A tryptophan on a surface loop of the target, a eutherian SCP domain-containing protein, marked the site covered by this 68-residue minibinder. All structures and binding effects described here were predicted by computation, and none was measured.

Target sequence: MTMKYFLYLAAATGFLPVWIIQAKPTPVPYVPYNTLLTELATVQEEIVTVHNTLRRGVVPSASNMLKMDWSEEAAQNARMLSKQCELRESNSIKRRITNTFCGENMHLTTYPISWSSVIKIWYNESKYFKYGEQISTDDGLTIEHYTQIVWATSYLIGCGISSCPKRLATQFLYICHYCHD

Starting binder: MIFNKKEKRIIKKEKREAKEEGFVVTKVERHKKLNPNKSFLFTYLKIFLKDKNGNKFKLLTFYDAIKL

Predicted starting complex, target first:
């Protein structure tokens, strides 16, 4: 069986028709899970840099946005919570560092993607709302992830990730904690 | 301060979670604040807490926004 016949069989069976190729979405690249561990300094730098880039680039622009720095205390909390493998909102008191509580963003996937991709998914929540629209956490519409990223007085961030084995697939739980004075 | 049904539900949840960890809620305030670029008006509760040693904490809980 030659390569030529294999390609014809795939095309003839409608495996990848031309019109599907032309309409394809751009996939988010998968990365090795071990490149996402927030113990790695390169990962910490990516997370901080993407947040600060997005915070500087908010439209309309903002003049009072604090620069975020990494908090190892917040990261340790986020790592511990991610290992519980639960998408449900964590107890607010357990999201604490010295003398303050932290907000939380979570994202669950069945495939590992970069921190930059996850943070941009959270940030892009703002694109779906129009002037005068009332947004409530009870309505299943969410702006909460965007709010955590762009809250002006948040200046500490710490994140964690876990691999969560499930019966049919491994899941990956991303958590970031956002802390202010 | 008078809290609406949604706010009462949030306060009840936060009081329960605080008690589970040995904290007491001492005060709750409603606040509205523009995000820094004025594209959203956020509404949140500021929840004041004390641990068993008397150390003071605050928790912010966002629950509504209006796109501007």
């Amino acid at each position: 069986m030659t390569m030529k016949y294999f390609l014809y069989l795939a095309a003839a069976t409608g495996f990848l028709p031309v019109w599907i190729i032309q309409a394809k979405p751009t996939p988010v690249p998968y990365v090795p899970y071990n490149t996402l561990l927030t113990e790695l300094a390169t990962v910490q730098e990516e997370i901080v840099t993407v947040h600060n880039t997005l915070r500087r680039g908010v439209v309309p622009s903002a003049s009072n946005m604090l620069k975020m720095d990494w908090s190892e205390e917040a990261a340790q909390n986020a790592r511990m919570l991610s290992k519980q493998c639960e998408l449900r909102e964590s107890n607010s008191i357990k999201r604490r560092i010295t003398n303050t509580f932290c907000g939380e963003n979570m994202h669950l996937t069945t495939y590992p993607i970069s921190w930059s991709s996850v943070i941009k998914i959270w940030y892009n929540e703002s694109k779906y709302f129009k002037y005068g629209e009332q947004i409530s956490t009870d309505d299943g519409l969410t702006i909460e992830h965007y709010t955590q990223i762009v809250w002006a007085t948040s200046y500490l961030i710490g994140c964690g990730i876990s691999s969560c084995p499930k019966r049919l697939a491994t899941q990956f739980l991303y958590i970031c904690h956002y802390c202010h004075d | 301060m008078i809290f609406n049904k949604k706010e009462k539900r949030i306060i009840k949840k936060e009081k329960r979670e605080a008690k589970e960890e040995g904290f007491v809620v001492t005060k709750v305030e409603r606040h509205k604040k523009l995000n820094p670029n004025k594209s959203f008006l956020f509404t949140y509760l500021k929840i004041f807490l004390k641990d068993k040693n008397g150390n003071k904490f605050k928790l912010l809980t966002f629950y509504d926004a209006i796109k501007l």

That tryptophan, Trp151, touched all three binder strands. To one side, binder helix 1 and nearby hydrophobic residues covered target Ser92, Ile93 and Phe101. To the other, the end of strand 3 paired with target Gly132 to Ile135. Each mutant was made from, and compared with, the template, meaning the best design so far.

## Mutant 1: S39D

S39D scored above the starting design and became the template. In a binder loop, Ser39 had grazed target Pro60 and Tyr146, while aspartate grazed only Tyr146. The benefit may have been indirect, since binder Asn37 traded contacts with target Val59 and Pro60 for a hydrogen bond to Tyr146.

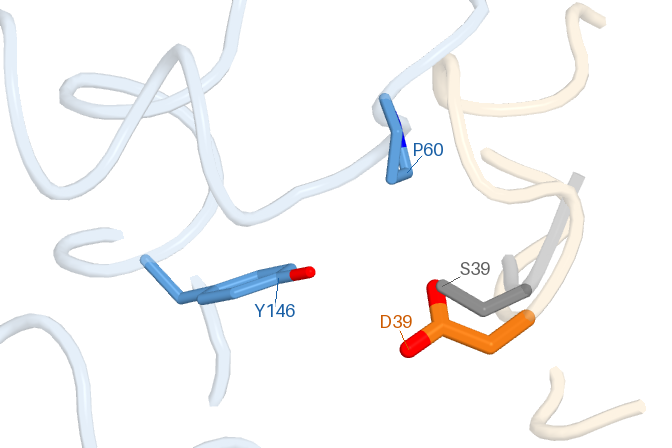
S39D, with the old side chain gray, the new one orange, and target Pro60 and Tyr146 blue. The close-ups each come from a single predicted structure, whose polar contacts are dashed; the text follows the consensus of the predictions, so the two can differ.

## Mutant 2: A65M

A65M scored level with the template and was not kept. Methionine preserved the strand 3 backbone bond to target Ile135 and reached Phe129 and Ile143. Binder Phe40, however, lost Ile135 and Ile143, so one hydrophobic side chain probably just displaced another.

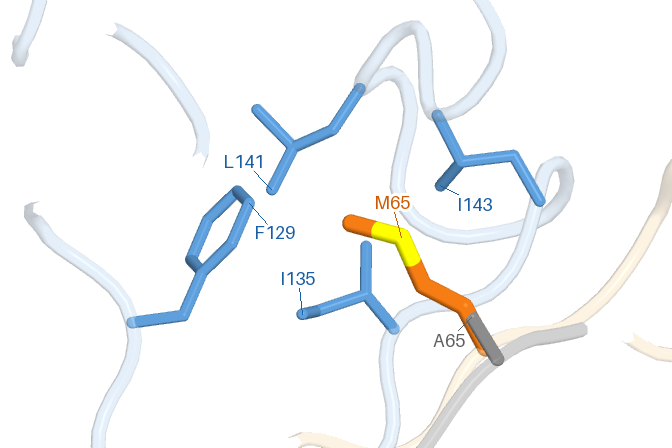
A65M with target Phe129, Ile135, Leu141 and Ile143.

## Mutant 3: A18K+F23L

The predicted effect of A18K+F23L was negative. Ala18 in helix 1 and Phe23 in the following loop had both rested on target Ile93, with Phe23 also covering Arg96 and Phe101. The mutant could not be placed reliably, leaving its contacts unknown.

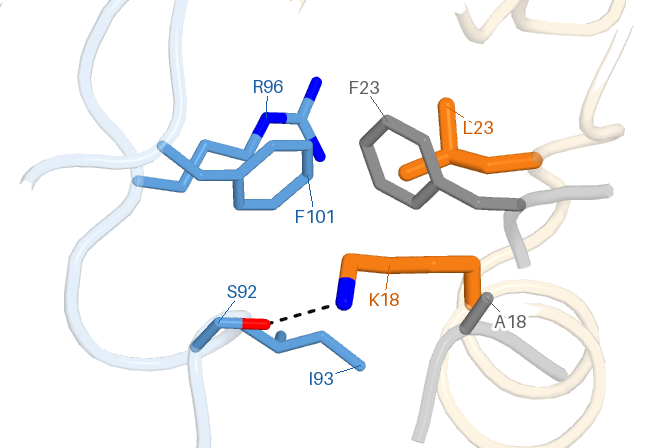
A18K+F23L with target Ile93, Arg96 and Phe101.

## Mutant 4: L49F+L60I

L49F+L60I was expected to be a stronger binder, and both substitutions were carried forward. Position 49 in strand 2 stayed on target Phe101, now pairing two aromatic rings, while position 60 in strand 3 kept His180 but left Trp151. Binder Phe57 gained target Arg96 and Thr98, and binder Lys58 formed a backbone bond with Asn99. These gains may have outweighed contacts lost by helix 1, though neither substitution was tested alone.

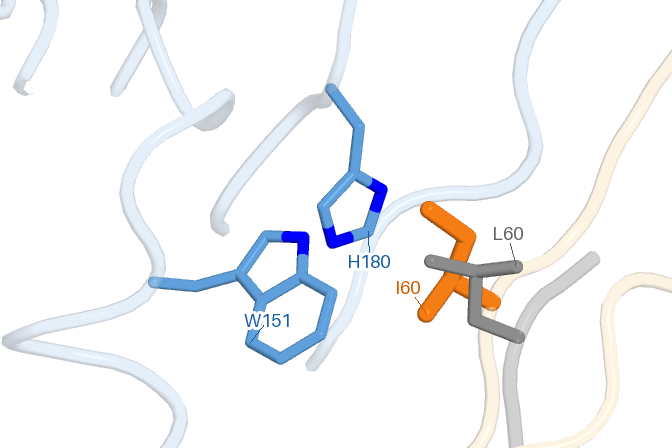
L60I with target Trp151 and His180.

## Mutant 5: F57Y

F57Y had a neutral predicted effect, so the template stood. Either ring at this strand 3 position lay against target Arg96, Thr98, Asn99 and Phe101, and the added hydroxyl found no hydrogen-bond partner on the target.

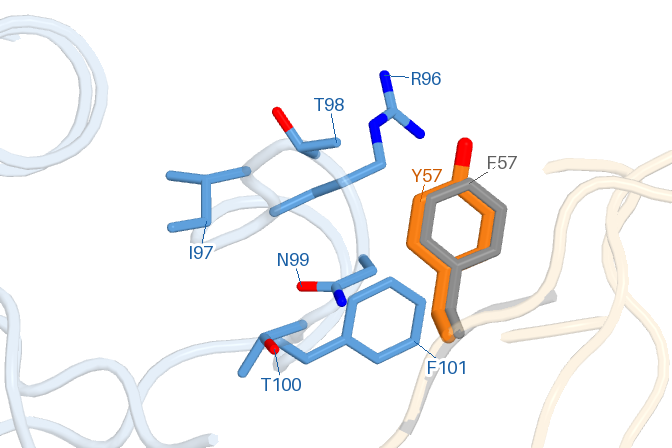
F57Y beside target Arg96 to Phe101.

## Mutant 6: F57Y+I60K

F57Y+I60K scored below the template. Tyr57 lost target Thr98, and Lys60 took over the isoleucine's contact with target His180. Because F57Y alone had been neutral, the lysine was the likelier cause.

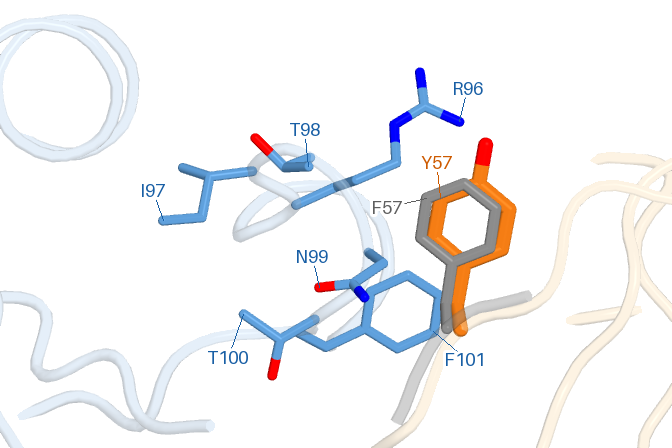
F57Y in the double mutant, beside target Arg96 to Phe101.

## Mutant 7: I66T+K67V

I66T+K67V was expected to be a weaker binder. At the end of strand 3, Ile66 had sat against target Gly132, whereas threonine only brushed Glu133 and Gln134. Val67 retained the lysine's backbone bonds and packing partners and added Glu133 and Ile135. Lost packing at position 66 or lost charge at 67 could have been responsible.

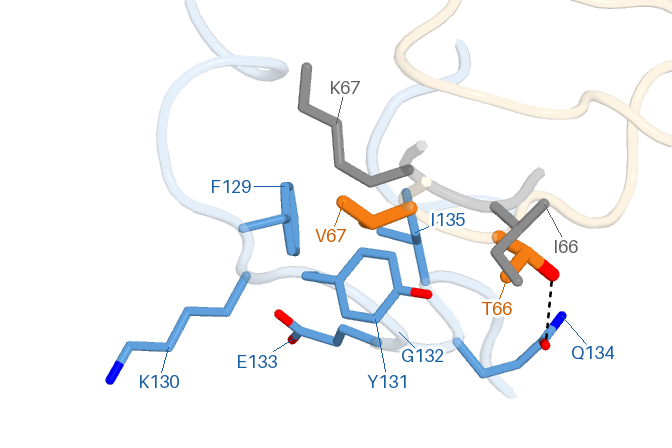
I66T+K67V along target Phe129 to Ile135.

## Mutant 8: E14D

E14D scored far below the template. Glu14 in helix 1 had hydrogen-bonded to target Ser92, and aspartate, one methylene shorter, apparently could not span the gap. The helix gained other contacts, but strand 3 lost those with target Arg96 and Thr98 and its backbone bond to Asn99. Conserving the charge was not enough.

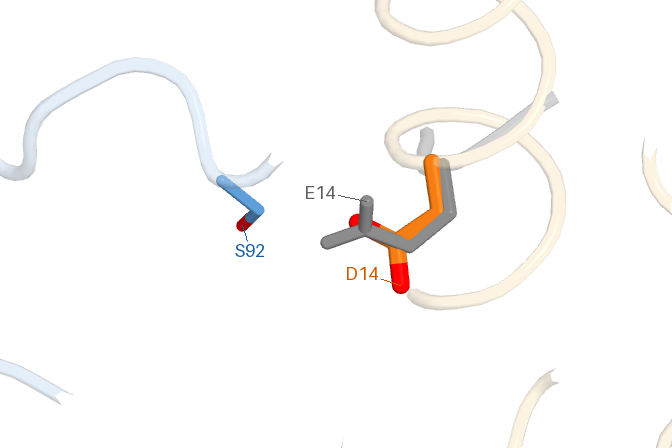
E14D with target Ser92.

## Mutant 9: I60K

For I60K alone, the predicted effect was strongly negative. Lysine still touched target His180 and also reached Trp151, so lost contacts did not explain the result. Partly burying a positive charge between those rings may have been costly.

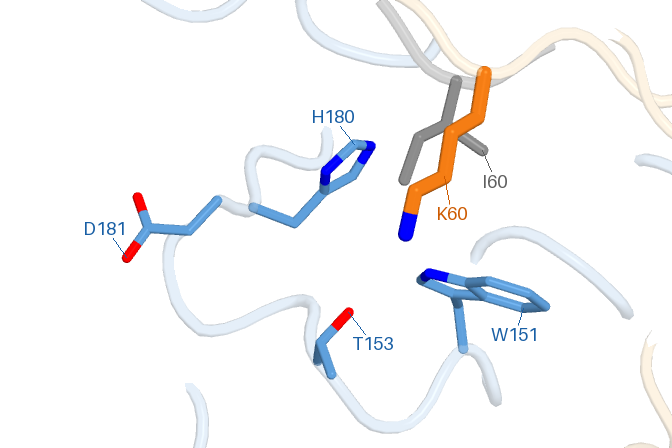
I60K with target Trp151, Thr153, His180 and Asp181.

## Mutant 10: F62Y+A65L

F62Y+A65L, both in strand 3, was expected to be a much weaker binder. Tyr62 kept the phenylalanine's contacts with target Thr147 and Trp151. Leu65 reached target Phe129 and Ile143, while binder Phe40 lost Ile135 and Ile143. A65M had caused the same loss without penalty, suggesting that leucine's branching or the tyrosine hydroxyl was the problem.

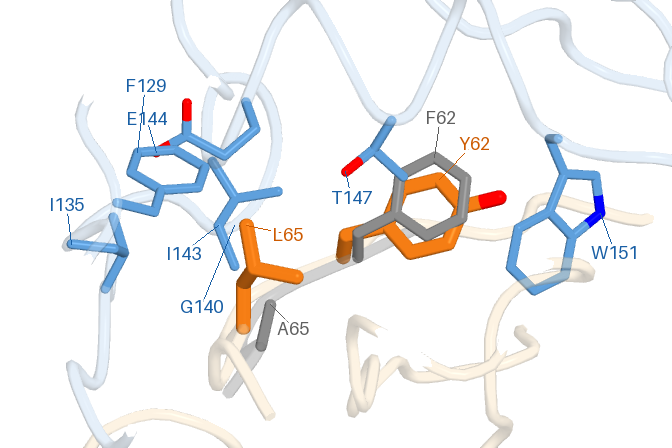
F62Y+A65L with target Phe129, Ile135, Ile143, Thr147 and Trp151.

## Mutant 11: E21P+I66G

E21P+I66G had a large negative predicted effect. In helix 1, Pro21 stayed on target Ile93 but lacked the glutamate's salt bridge to Lys94. Gly66 gave up the packing on target Gly132, and binder Phe40 again lost Ile135 and Ile143. Proline tends to disrupt helices and glycine to loosen strands, so either could have contributed.

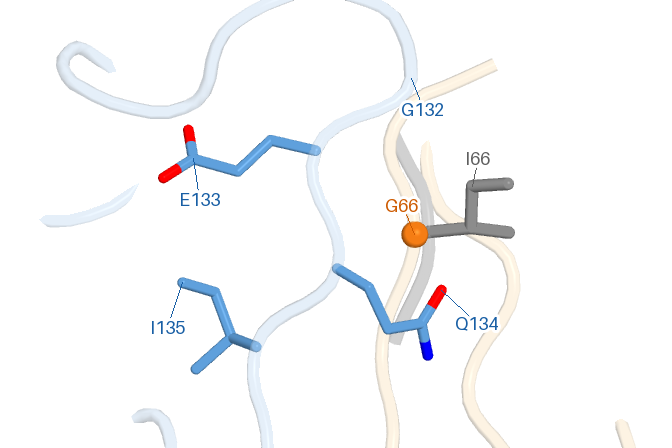
I66G along target Gly132 to Ile135.

## Mutant 12: L59S

L59S scored below the template. Leu59 in strand 3 had bridged target Ser92 and Phe101, whereas serine touched only Phe101. A small polar side chain probably left this space underfilled.

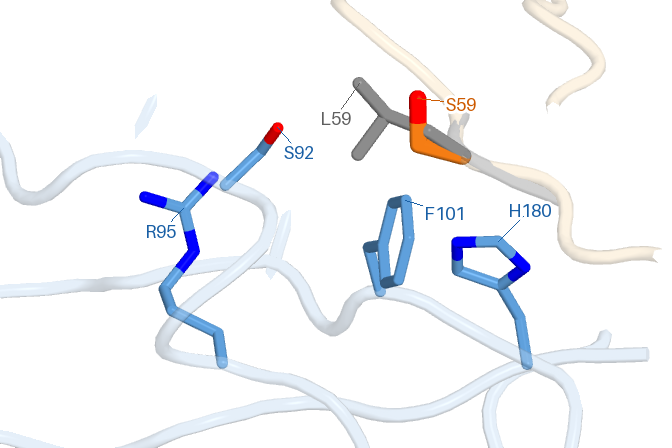
L59S with target Ser92, Arg95, Phe101 and His180.

## Mutant 13: E14H+F57Q

A much weaker binder was expected from E14H+F57Q. His14 maintained the hydrogen bond to target Ser92. Gln57 kept Arg96 and Phe101 but lost Thr98 and Asn99, and the backbone bond from binder Lys58 to Asn99 disappeared. The contacts pointed toward the missing aromatic ring, without clearing the histidine.

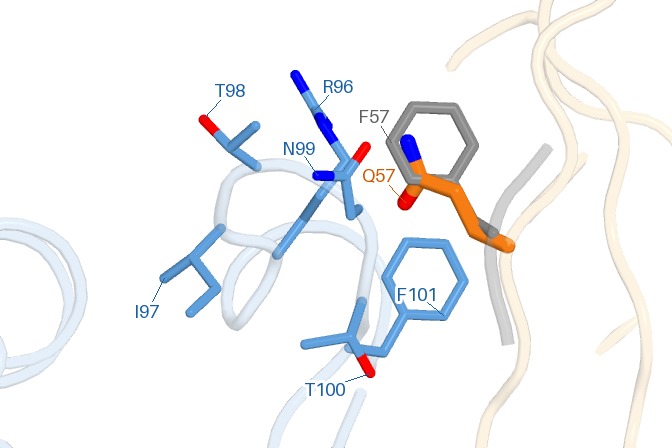
F57Q beside target Arg96 to Phe101.

## Mutant 14: F57R+D64A

F57R+D64A scored far below the template. Arg57 left target Arg96 and Thr98 and picked up Thr100, perhaps repelled by Arg96, and binder Lys58 again lost its backbone bond to Asn99. Further along strand 3, Ala64 could not make the aspartate's hydrogen bond to target Gln134. The two costs could not be separated.

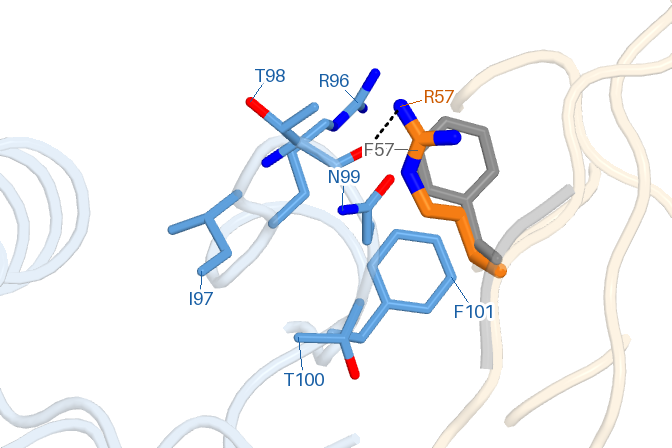
F57R beside target Arg96 to Phe101.

## Mutant 15: E17K

The predicted effect of E17K was negative. Glutamate and lysine at this helix 1 position both leaned on target Asn91, so the contacts offered no explanation. The charge reversal may have been unfavorable in an already lysine-rich helix.

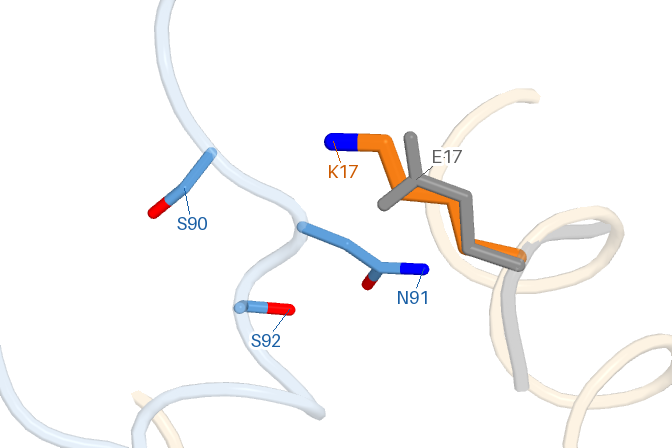
E17K with target Ser90, Asn91 and Ser92.

## Mutant 16: P36L+F42V

P36L+F42V scored far above the template and replaced it. In the loop before strand 2, Pro36 had touched target Val59. Leu36 instead settled among target Arg55, Val150, Trp151 and Ala152 and made a backbone hydrogen bond to Val150, plausibly through the amide hydrogen that proline lacks. In strand 2, the smaller Val42 kept target Thr147 and added Trp151. Binder Asn35 also gained Val150. The contacts changed most in the loop, but neither substitution was isolated.

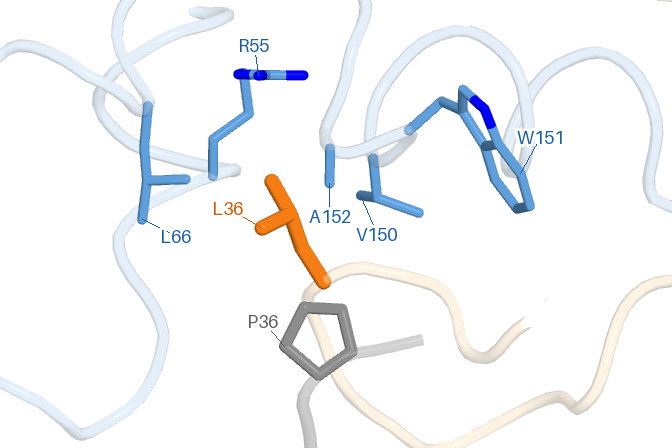
P36L, with the old binder overlaid on the new pose, among target Arg55, Val150, Trp151 and Ala152.

## Mutant 17: E17H+I60Q

E17H+I60Q scored about the same as the new template and was not adopted. His17 stayed on target Asn91. Gln60 kept the isoleucine's packing on target His180 and added hydrogen bonds to it and to Trp151, while binder Lys58 lost one to Thr100. The new bonds may only have repaid the cost of burying a polar group.

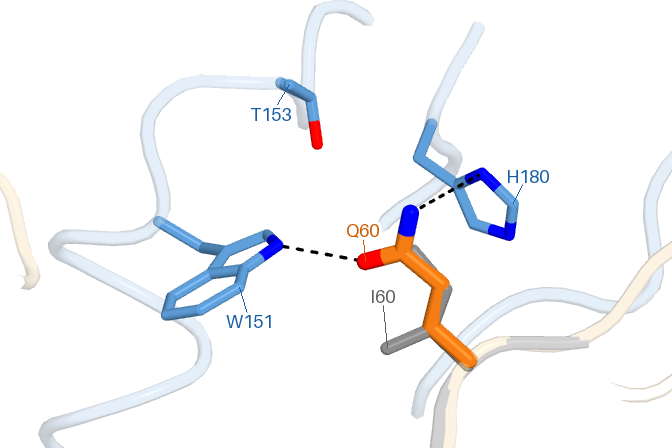
I60Q with target Trp151, Thr153 and His180.

## Mutant 18: F57Y

On this template, F57Y was expected to bind neither more nor less strongly, and it was not kept. Tyrosine matched the phenylalanine's contacts with target Arg96, Thr98, Asn99 and Phe101, suggesting that the shared ring did the work.

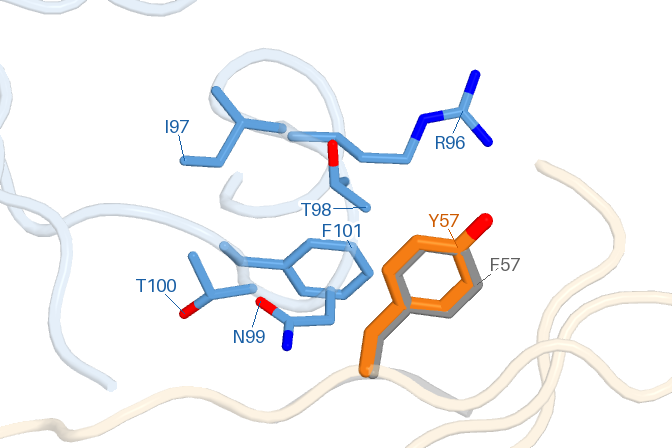
F57Y on the later template, beside target Arg96 to Phe101.

## The best design

Mutant 16, carrying P36L+S39D+F42V+L49F+L60I, was the best overall. It scored far above the starting design, and its interface was predicted with confidence.

Final binder: MIFNKKEKRIIKKEKREAKEEGFVVTKVERHKKLNLNKDFLVTYLKIFFKDKNGNKFKLITFYDAIKL

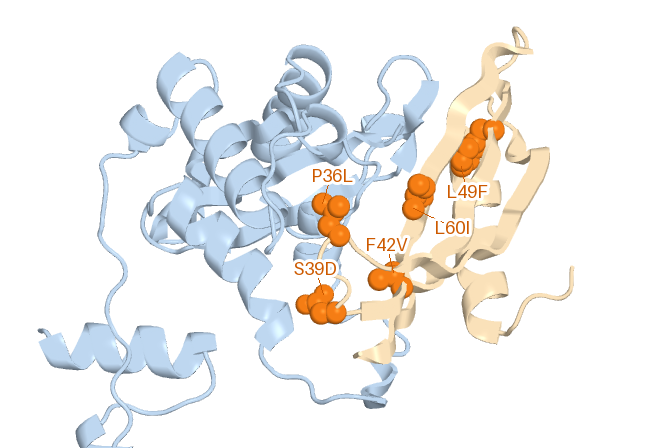
The final complex, with the target pale blue, the binder pale orange and the substituted side chains as orange spheres.

## What the target wanted

Around target Trp151, the predictions favored hydrophobic binder residues: Leu36 together with Val42, supported by Tyr44 and Phe62. Nearby, binder Asp39 and Asn37 hydrogen-bonded to target Tyr146, and binder Phe40 covered Phe129, Ile135 and Ile143. Around target Phe101, they favored an aromatic ring at binder position 57, leucine at 59, and Phe49 combined with Ile60. Position 14 appeared to need a side chain able to reach and hydrogen-bond to target Ser92. Strand 3 was anchored by backbone pairing at both ends, through Lys58 and through Ala65 and Lys67.

The predictions disfavored lysine at binder positions 17 and 60, aspartate at 14 and serine at 59, and they did not reward extra bulk at 65. On the weaker evidence of double mutants, they also argued against removing the ring at 23 or 57, putting proline in helix 1, or shrinking Asp64 or Ile66.